# Design review: a minibinder against phosphomannomutase

The binder covers a phosphomannomutase surface made of a helix and several loops. The helix presents arginines alongside a methionine and a phenylalanine, while the glycine-rich loops add further arginines, methionines and acidic groups. A 92-residue minibinder meets this surface with three helices.

Target sequence: MARDEKTIFLFDVDGTLSESRAKMPEKMGKMLESLRRKVRIGFVGGSDLAKQKEQVGDNILEIFDYGFPENGVSFYKNGTLESQEKIIDVLGEEFYKEFANFVLRYLSDIDLPIKRGNFIEYRNSMINISPIGRNCSREERMKFFELDKKEKFREKMVTAMRDRFKDSCLVFSIGGQISIDCFPKGWDKTYCLRHIKKEGVENVYFFGDMTMEGGNDYEIYNHKDVHGISVGNPDDTYRKVDQALKKIGLGGLEEN

Starting binder: GLTEEERKEREAKFFYKQVKEFRKESVEKFAPKVPKDASPEEIEEMALDAEHLLRHEFNRMLDDLGDDLLPYAKEVLKEYKKLFREKVKELR

Predicted structure:
């Protein structure tokens, strides 16, 4: 039976194709091989490609028709980088300088217990701000985290940044022990759908484990153009892929 | 001074304390959202959702710290649903 070129099965990696922070099992690799003979397949994750490779393997771009590291801000098709948007092209250099200067001035004015380096880490699809600097020690990170619960350094800084840049596209999220993540609105996993729309695909199935409100998969799972399927682990993903294939008339994973 | 192994043990104990406190905060945040007439199945579903969100938070911490601390985070997560259910019962 010929592959259904109008359908894509799209997967989150962490907690979906693999257990959380673990490598993808061999069974899931075989599942993807079988599935690819029936429909187009892709992966999408918030992390960069290198992080995705740690869980799936160095051959991740060979396994999938489509790769969407950084939520699809970097787009791979058949192993080749097709497009990569850069946050600087959205923000503009003059705005970014204004933003960076505000951050540096703000941090110079607050009394933190330590200040190290790498306070602003420019990345391709986001900006990471760390009030004590990312090159602090493990112990320093953990001590800042405890102090921040009381002093609310990051919460106060986010409030100040939201006020200062309220007319911009930037959104701010507190994460980890020491960081504030800054990125353009809409640069969640739904970003990848703009690429998929151009590929002649009519049916999008998304499999993810963080589909609840507040989870990383919430927006794409609930997107009107996406058939979202919530999964609990790789074994559940296998079963629900099999079920979805049968519902759409393409036969289960062990058929054909 | 401390040996490398003694320093690592101290860091692990500190991390373990932090994730246990974060777990307590998560239970205190989400358990009150459970309706008073919720079925045991509804309570379990809400506990699982909250557990997944907590796991995400621990993963972000581990991105900063390294995977050698992962076993401590996993241990803390195993107790989450039990503590969640106990808190729901306390609030009724």
């Amino acid at each position: 039976m010929a592959r259904d070129e109008k359908t894509i099965f799209l997967f989150d990696v962490d907690g979906t194709l693999s257990e959380s922070r673990a490598k993808m099992p061999e069974k899931m690799g075989k599942m993807l091989e079988s599935l690819r003979r029936k429909v187009r397949i892709g992966f999408v994750g918030g992390s960069d490609l290198a992080k995705q490779k740690e869980q799936v393997g160095d051959n991740i771009l060979e396994i999938f028709d489509y790769g969407f590291p950084e939520n699809g801000v970097s787009f791979y098709k058949n192993g080749t980088l097709e497009s990569q948007e850069k946050i600087i092209d959205v923000l503009g250099e003059e705005f970014y300088k204004e933003f960076a200067n505000f951050v540096l001035r703000y941090l110079s004015d607050i009394d933190l217990p330590i200040k190290r380096g790498n306070f602003i880490e420019y990345r391709n699809s986001m900006i990471n701000i760390s009030p004590i600097g990312r090159n602090c020690s493990r112990e320093e990170r953990m001590k800042f985290f405890e102090l921040d619960k009381k002093e609310k350094f990051r919460e106060k800084m986010v409030t100040a940044m939201r006020d200062r840049f309220k007319d911009s596209c930037l959104v701010f999220s507190i994460g980890g022990q020491i960081s504030i993540d800054c990125f353009p609105k809409g640069w969640d996993k739904t970003y990848c759908l703009r690429h998929i729309k151009k590929e002649g695909v009519e049916n999008v199935y998304f499999f993810g484990d963080m589909t609840m409100e507040g989870g990383n998969d919430y927006e794409i799972y609930n997107h009107k153009d996406v058939h979202g399927i919530s999964v609990g682990n790789p074994d559940d993903t296998y079963r629900k892929v099999d079920q979805a294939l049968k519902k759409i008339g393409l036969g289960g994973l062990e058929e054909n | 001074g401390l040996t490398e192994e003694e320093r690592k043990e101290r860091e692990a104990k500190f991390f373990y304390k932090q994730v246990k406190e974060f777990r307590k905060e998560s239970v205190e945040k989400f358990a009150p959202k459970v309706p008073k007439d919720a079925s045991p199945e509804e309570i379990e579903e809400m506990a699982l959702d909250a557990e997944h969100l907590l796991r995400h938070e621990f993963n972000r911490m581990l991105d900063d710290l390294g995977d050698d601390l992962l076993p401590y985070a996993k241990e803390v997560l195993k107790e989450y649903k039990k503590l969640f259910r106990e808190k729901v019962k306390e609030l009724r």

All structures and binding outcomes here are computational predictions, not measurements. Each design is compared with the reference, the best design so far, which is initially the starting binder.

## The target's M212 loop and the contacts of binder helix 3

D49L, in binder helix 2: predicted binding deteriorates versus the reference. Both aspartate and leucine lie against target M212, so the more hydrophobic side chain finds no new partner, and binder L53 loses its contact with target G214. The position may prefer a small, polar residue. D49 stays.

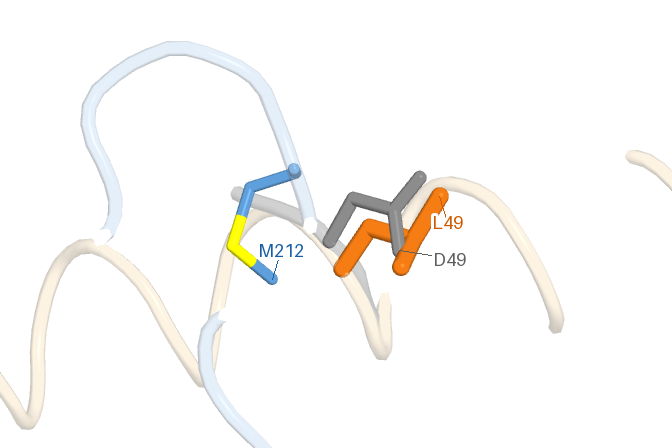
D49L beside target M212, with the old side chain in gray, the new one in orange and the target in blue. Each close-up shows one of several predicted models, with close polar atoms joined by dashes; the text goes by what most predictions agree on, which may be fewer bonds.

For L70A, in binder helix 3, the computed verdict is much worse binding. Leucine rests against target R21, whereas the alanine design has no reliably predicted bound arrangement. An arginine's hydrocarbon stem offers a packing surface, which alanine is probably too short to reach. L70 is retained.

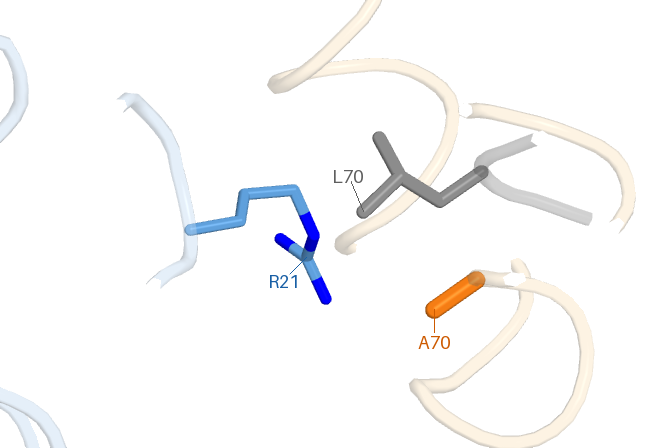
L70A with target R21.

L69A, also in helix 3, is assessed for binding, and the prediction is strongly unfavorable. Leucine lies along target R138, and without it the binder cannot be placed with confidence. There are no new contacts to compare, but the loss of nonpolar bulk against the arginine is a plausible cause. The reference is unchanged.

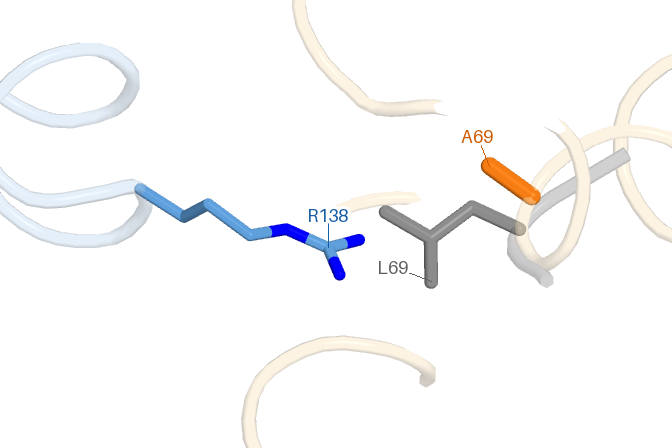
L69A with target R138.

When D49Y is introduced into helix 2, modelled binding weakens. Tyrosine still touches target M212, but its neighbors change partners: binder H52 trades packing on target M212 for target D209, binder L53 leaves target G214, and binder R55 loses its salt bridge to target D209. Like leucine, the larger residue seems to disturb the fit along this loop, so aspartate remains.

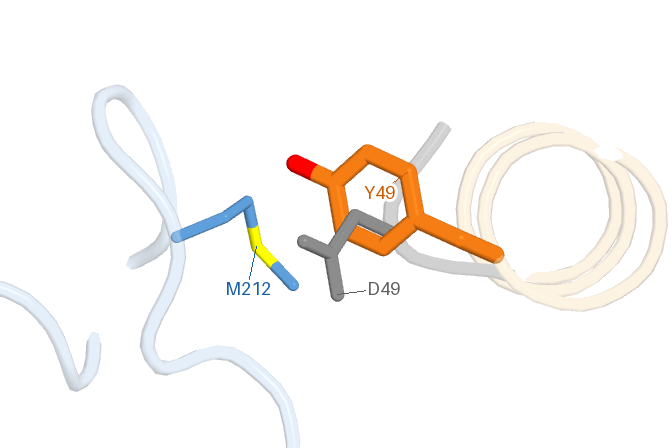
D49Y with target M212.

## Binder helix 1 and the surroundings of target R21

F14M, in binder helix 1: predicted binding improves over the reference. Phenylalanine contacts target M142 and K143, while methionine contacts target E139 and M142. A flexible chain may follow this helical surface better than a rigid ring does. The gain comes even though binder E11 now sits near the like-charged target E139. This design becomes the reference.

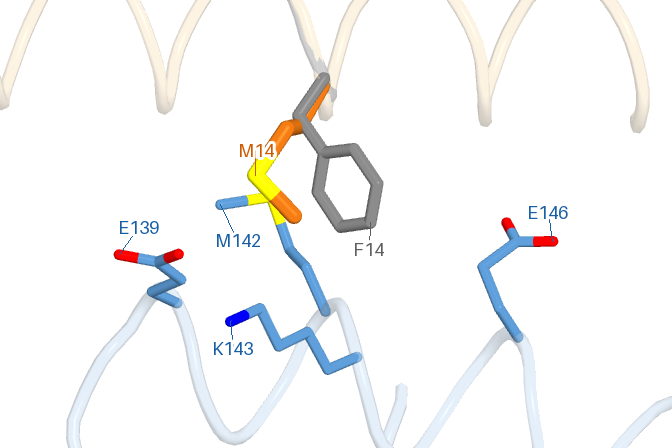
F14M with target E139, M142, K143 and E146.

The verdict on D67S, in helix 3, is a large loss of predicted binding. Aspartate forms a salt bridge with target R21, which the neutral serine only grazes. Among other shifts, binder F22 loses its packing on target F145, and binder M61 its packing on target Q177. The missing charge pair is the likeliest cause, and D67 is kept.

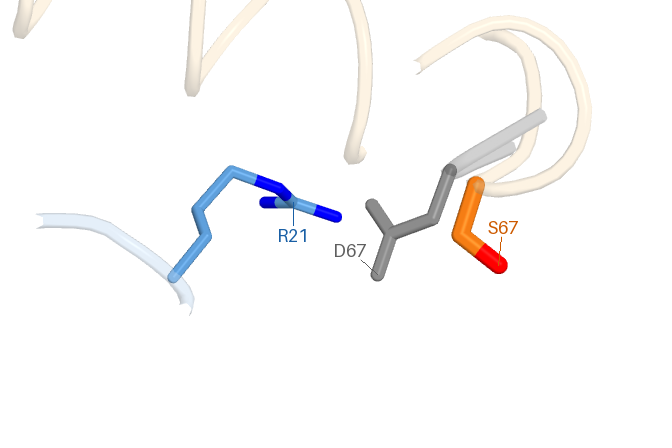
D67S with target R21.

Evaluating E11Y, in helix 1, gives an unfavorable binding prediction. Glutamate lies against target R138 and M142 and pairs with the arginine's charge. Tyrosine touches target E139 and M142, removing the close approach of like charges but giving up the arginine. The salt bridge appears to be worth more than that relief, so the mutation is dropped.

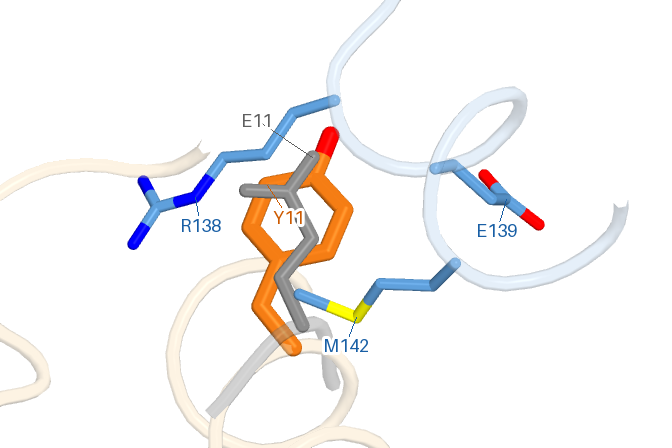
E11Y with target R138, E139 and M142.

With L62Y placed in helix 2, computed binding is greatly weakened. Leucine sits against target R21, but tyrosine contacts target Q177 instead. Binder D64 also loses its hydrogen bond to the backbone of that glutamine, and binder L65 parts from target M142. The ring may both leave the arginine less covered and crowd its neighbors, and new packing elsewhere does not compensate. L62 stays.

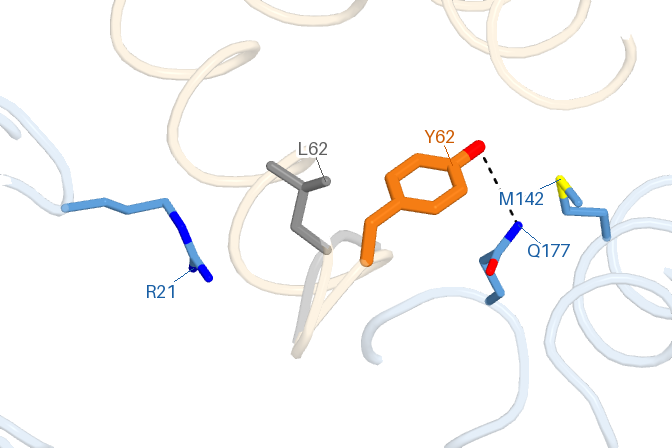
L62Y with target R21, M142 and Q177.

## Binder helix 2 between the target's R21 and Q177 loops

D64L, in helix 2: predicted binding deteriorates sharply versus the reference. Aspartate forms salt bridges with target R134 and R141 and a hydrogen bond to the backbone of target Q177. The leucine design yields no trustworthy complex. A hydrocarbon side chain can make none of those interactions, which probably explains the result. D64 is retained.

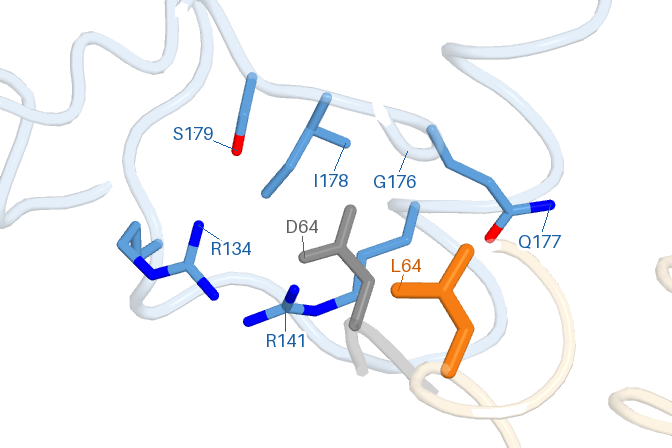
D64L laid onto the earlier design's pose, with target R134, R141, G176, Q177, I178 and S179.

For N59G, in the same helix, the modelled verdict is worse binding. Glycine keeps the backbone hydrogen bond to target R21, but loses asparagine's packing on that residue and its hydrogen bond to target S20. The salt bridge from binder R60 to target D181 also disappears. Glycine's low helix propensity may add to the cost, and the reference keeps N59.

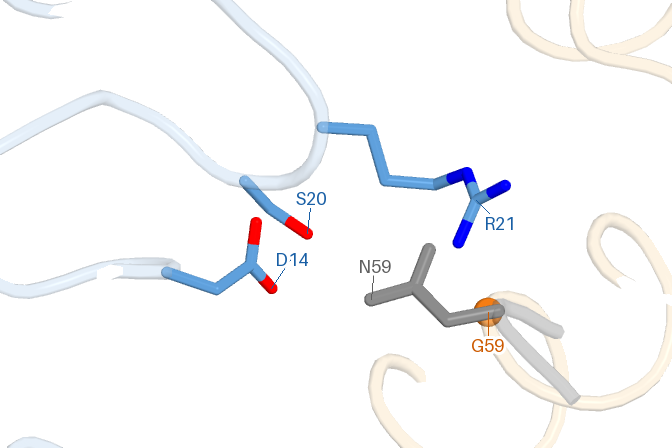
N59G with target D14, S20 and R21.

M61Y, also in helix 2, is assessed for binding, and the prediction is favorable. In the reference, methionine contacts target F145 and Q177. Tyrosine keeps both and also reaches target G176, suggesting that a flat ring fits well between the phenylalanine and the exposed loop backbone. Binder D64 and L65 give up contacts with target Q177, apparently at a tolerable cost. M61Y is carried forward with F14M.

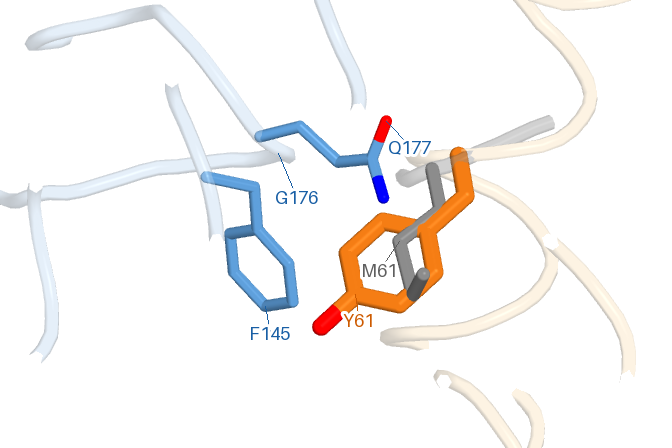
M61Y with target F145, G176 and Q177.

## The target helix from R138 to F145

When L69D is introduced into binder helix 3, predicted binding falls steeply. Aspartate replaces leucine's packing on target R138 with a salt bridge. However, binder L65 loses its backbone hydrogen bond to that arginine, and binder E11 and L65 both lose contact with target M142. Taken with L69A, this suggests that the position needs nonpolar bulk, for which a complementary charge is no substitute. L69 stays.

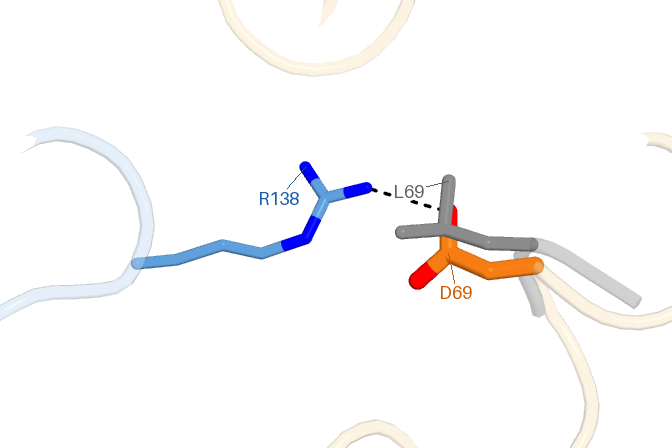
L69D with target R138.

M14Y, in helix 1: computed binding deteriorates greatly versus the reference. Methionine spans target E139 and M142, whereas tyrosine holds only the latter. Phenylalanine also lacks the glutamate contact, so both aromatic residues point to a preference for a flexible chain, although the contacts do not explain a loss this large. M14 is kept.

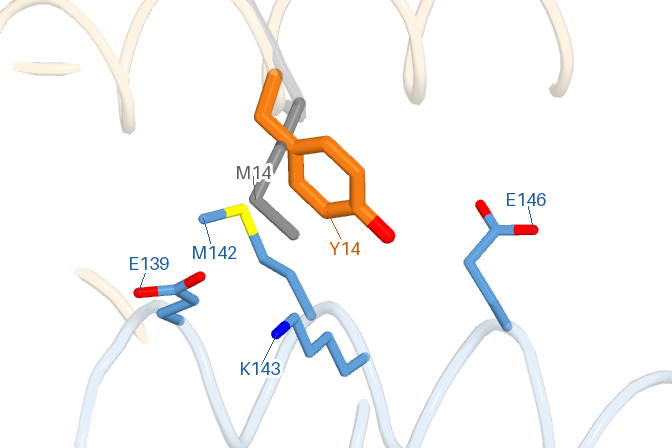
M14Y with target E139, M142, K143 and E146.

The verdict on F22L, further along helix 1, is improved predicted binding. In the reference, phenylalanine only brushes target F145, while leucine settles against it, perhaps because the smaller side chain is easier to accommodate. Elsewhere, binder L70 regains packing on target R21 and binder H52 loses it on target M212. The mutation joins the reference.

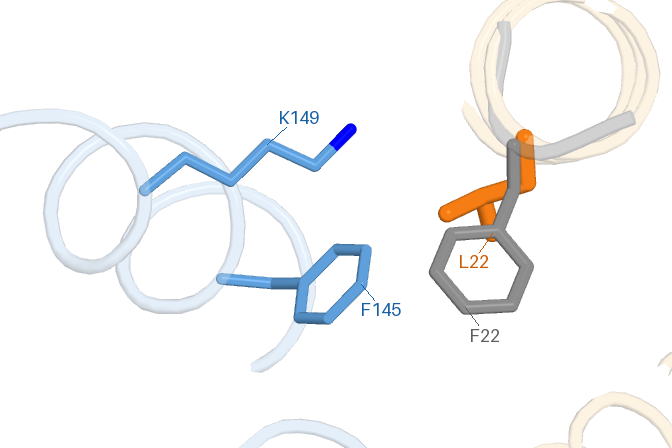
F22L with target F145 and K149.

Evaluating Y61H, in helix 2, gives a neutral binding prediction. Histidine preserves tyrosine's packing on target F145, G176 and Q177, and adds hydrogen bonds to that glutamine's backbone and side chain. Binder D64 also recovers its bond to the same backbone. The shared ring packing may be what matters, since new hydrogen bonds must repay the cost of displacing water. The reference keeps Y61.

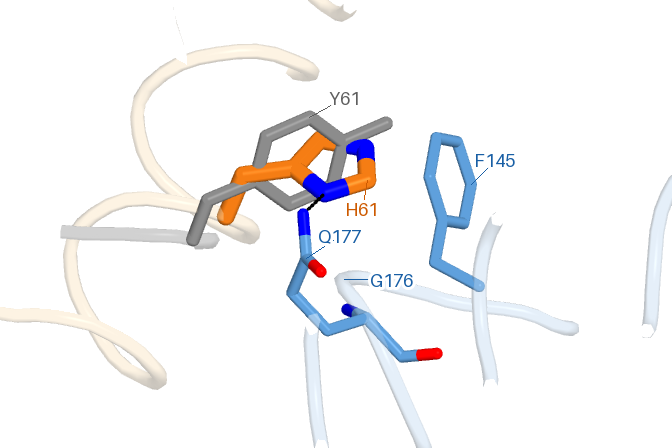
Y61H with target F145, G176 and Q177.

## The whole interface

The best design carries F14M, F22L and M61Y. It is predicted to bind far better than the starting binder, and its interface is modelled with confidence.

Best binder: GLTEEERKEREAKMFYKQVKELRKESVEKFAPKVPKDASPEEIEEMALDAEHLLRHEFNRYLDDLGDDLLPYAKEVLKEYKKLFREKVKELR

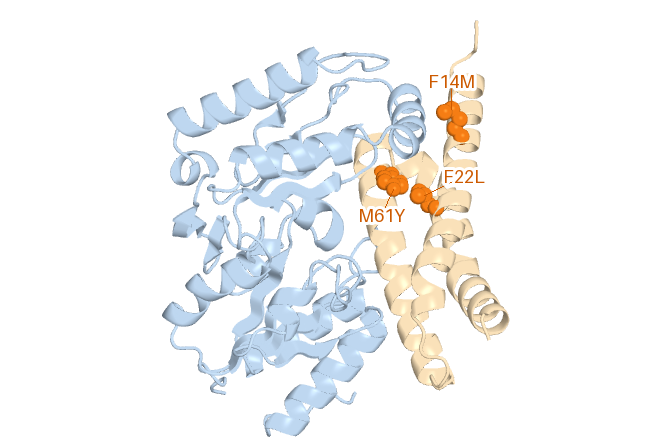
The final complex, with the target in pale blue, the binder in pale orange and the side chains changed by F14M, F22L and M61Y as orange spheres.

The predictions favor a binder that gives the target's arginines both charge partners and nonpolar packing. The charges come from binder D64 against target R134 and R141, binder D67 against target R21, and binder E11 against target R138. The packing comes from binder L62 and L70 on target R21, and binder L69 on target R138.

Around target M142 and F145, the predictions favor fit over sheer size: a flexible methionine at binder position 14, a leucine at 22, and a ring, either tyrosine or histidine, at 61. Along the loops they favor compact polar residues, with binder N59 bonding to target S20 and binder D49 beside target M212.

The changes expected to weaken binding, and so to be avoided, are removing those acidic groups, cutting binder L69 or L70 to alanine, and cutting binder N59 to glycine. The same goes for tyrosine at binder positions 11, 14, 49 or 62, and for aspartate at 69, even though it forms a salt bridge.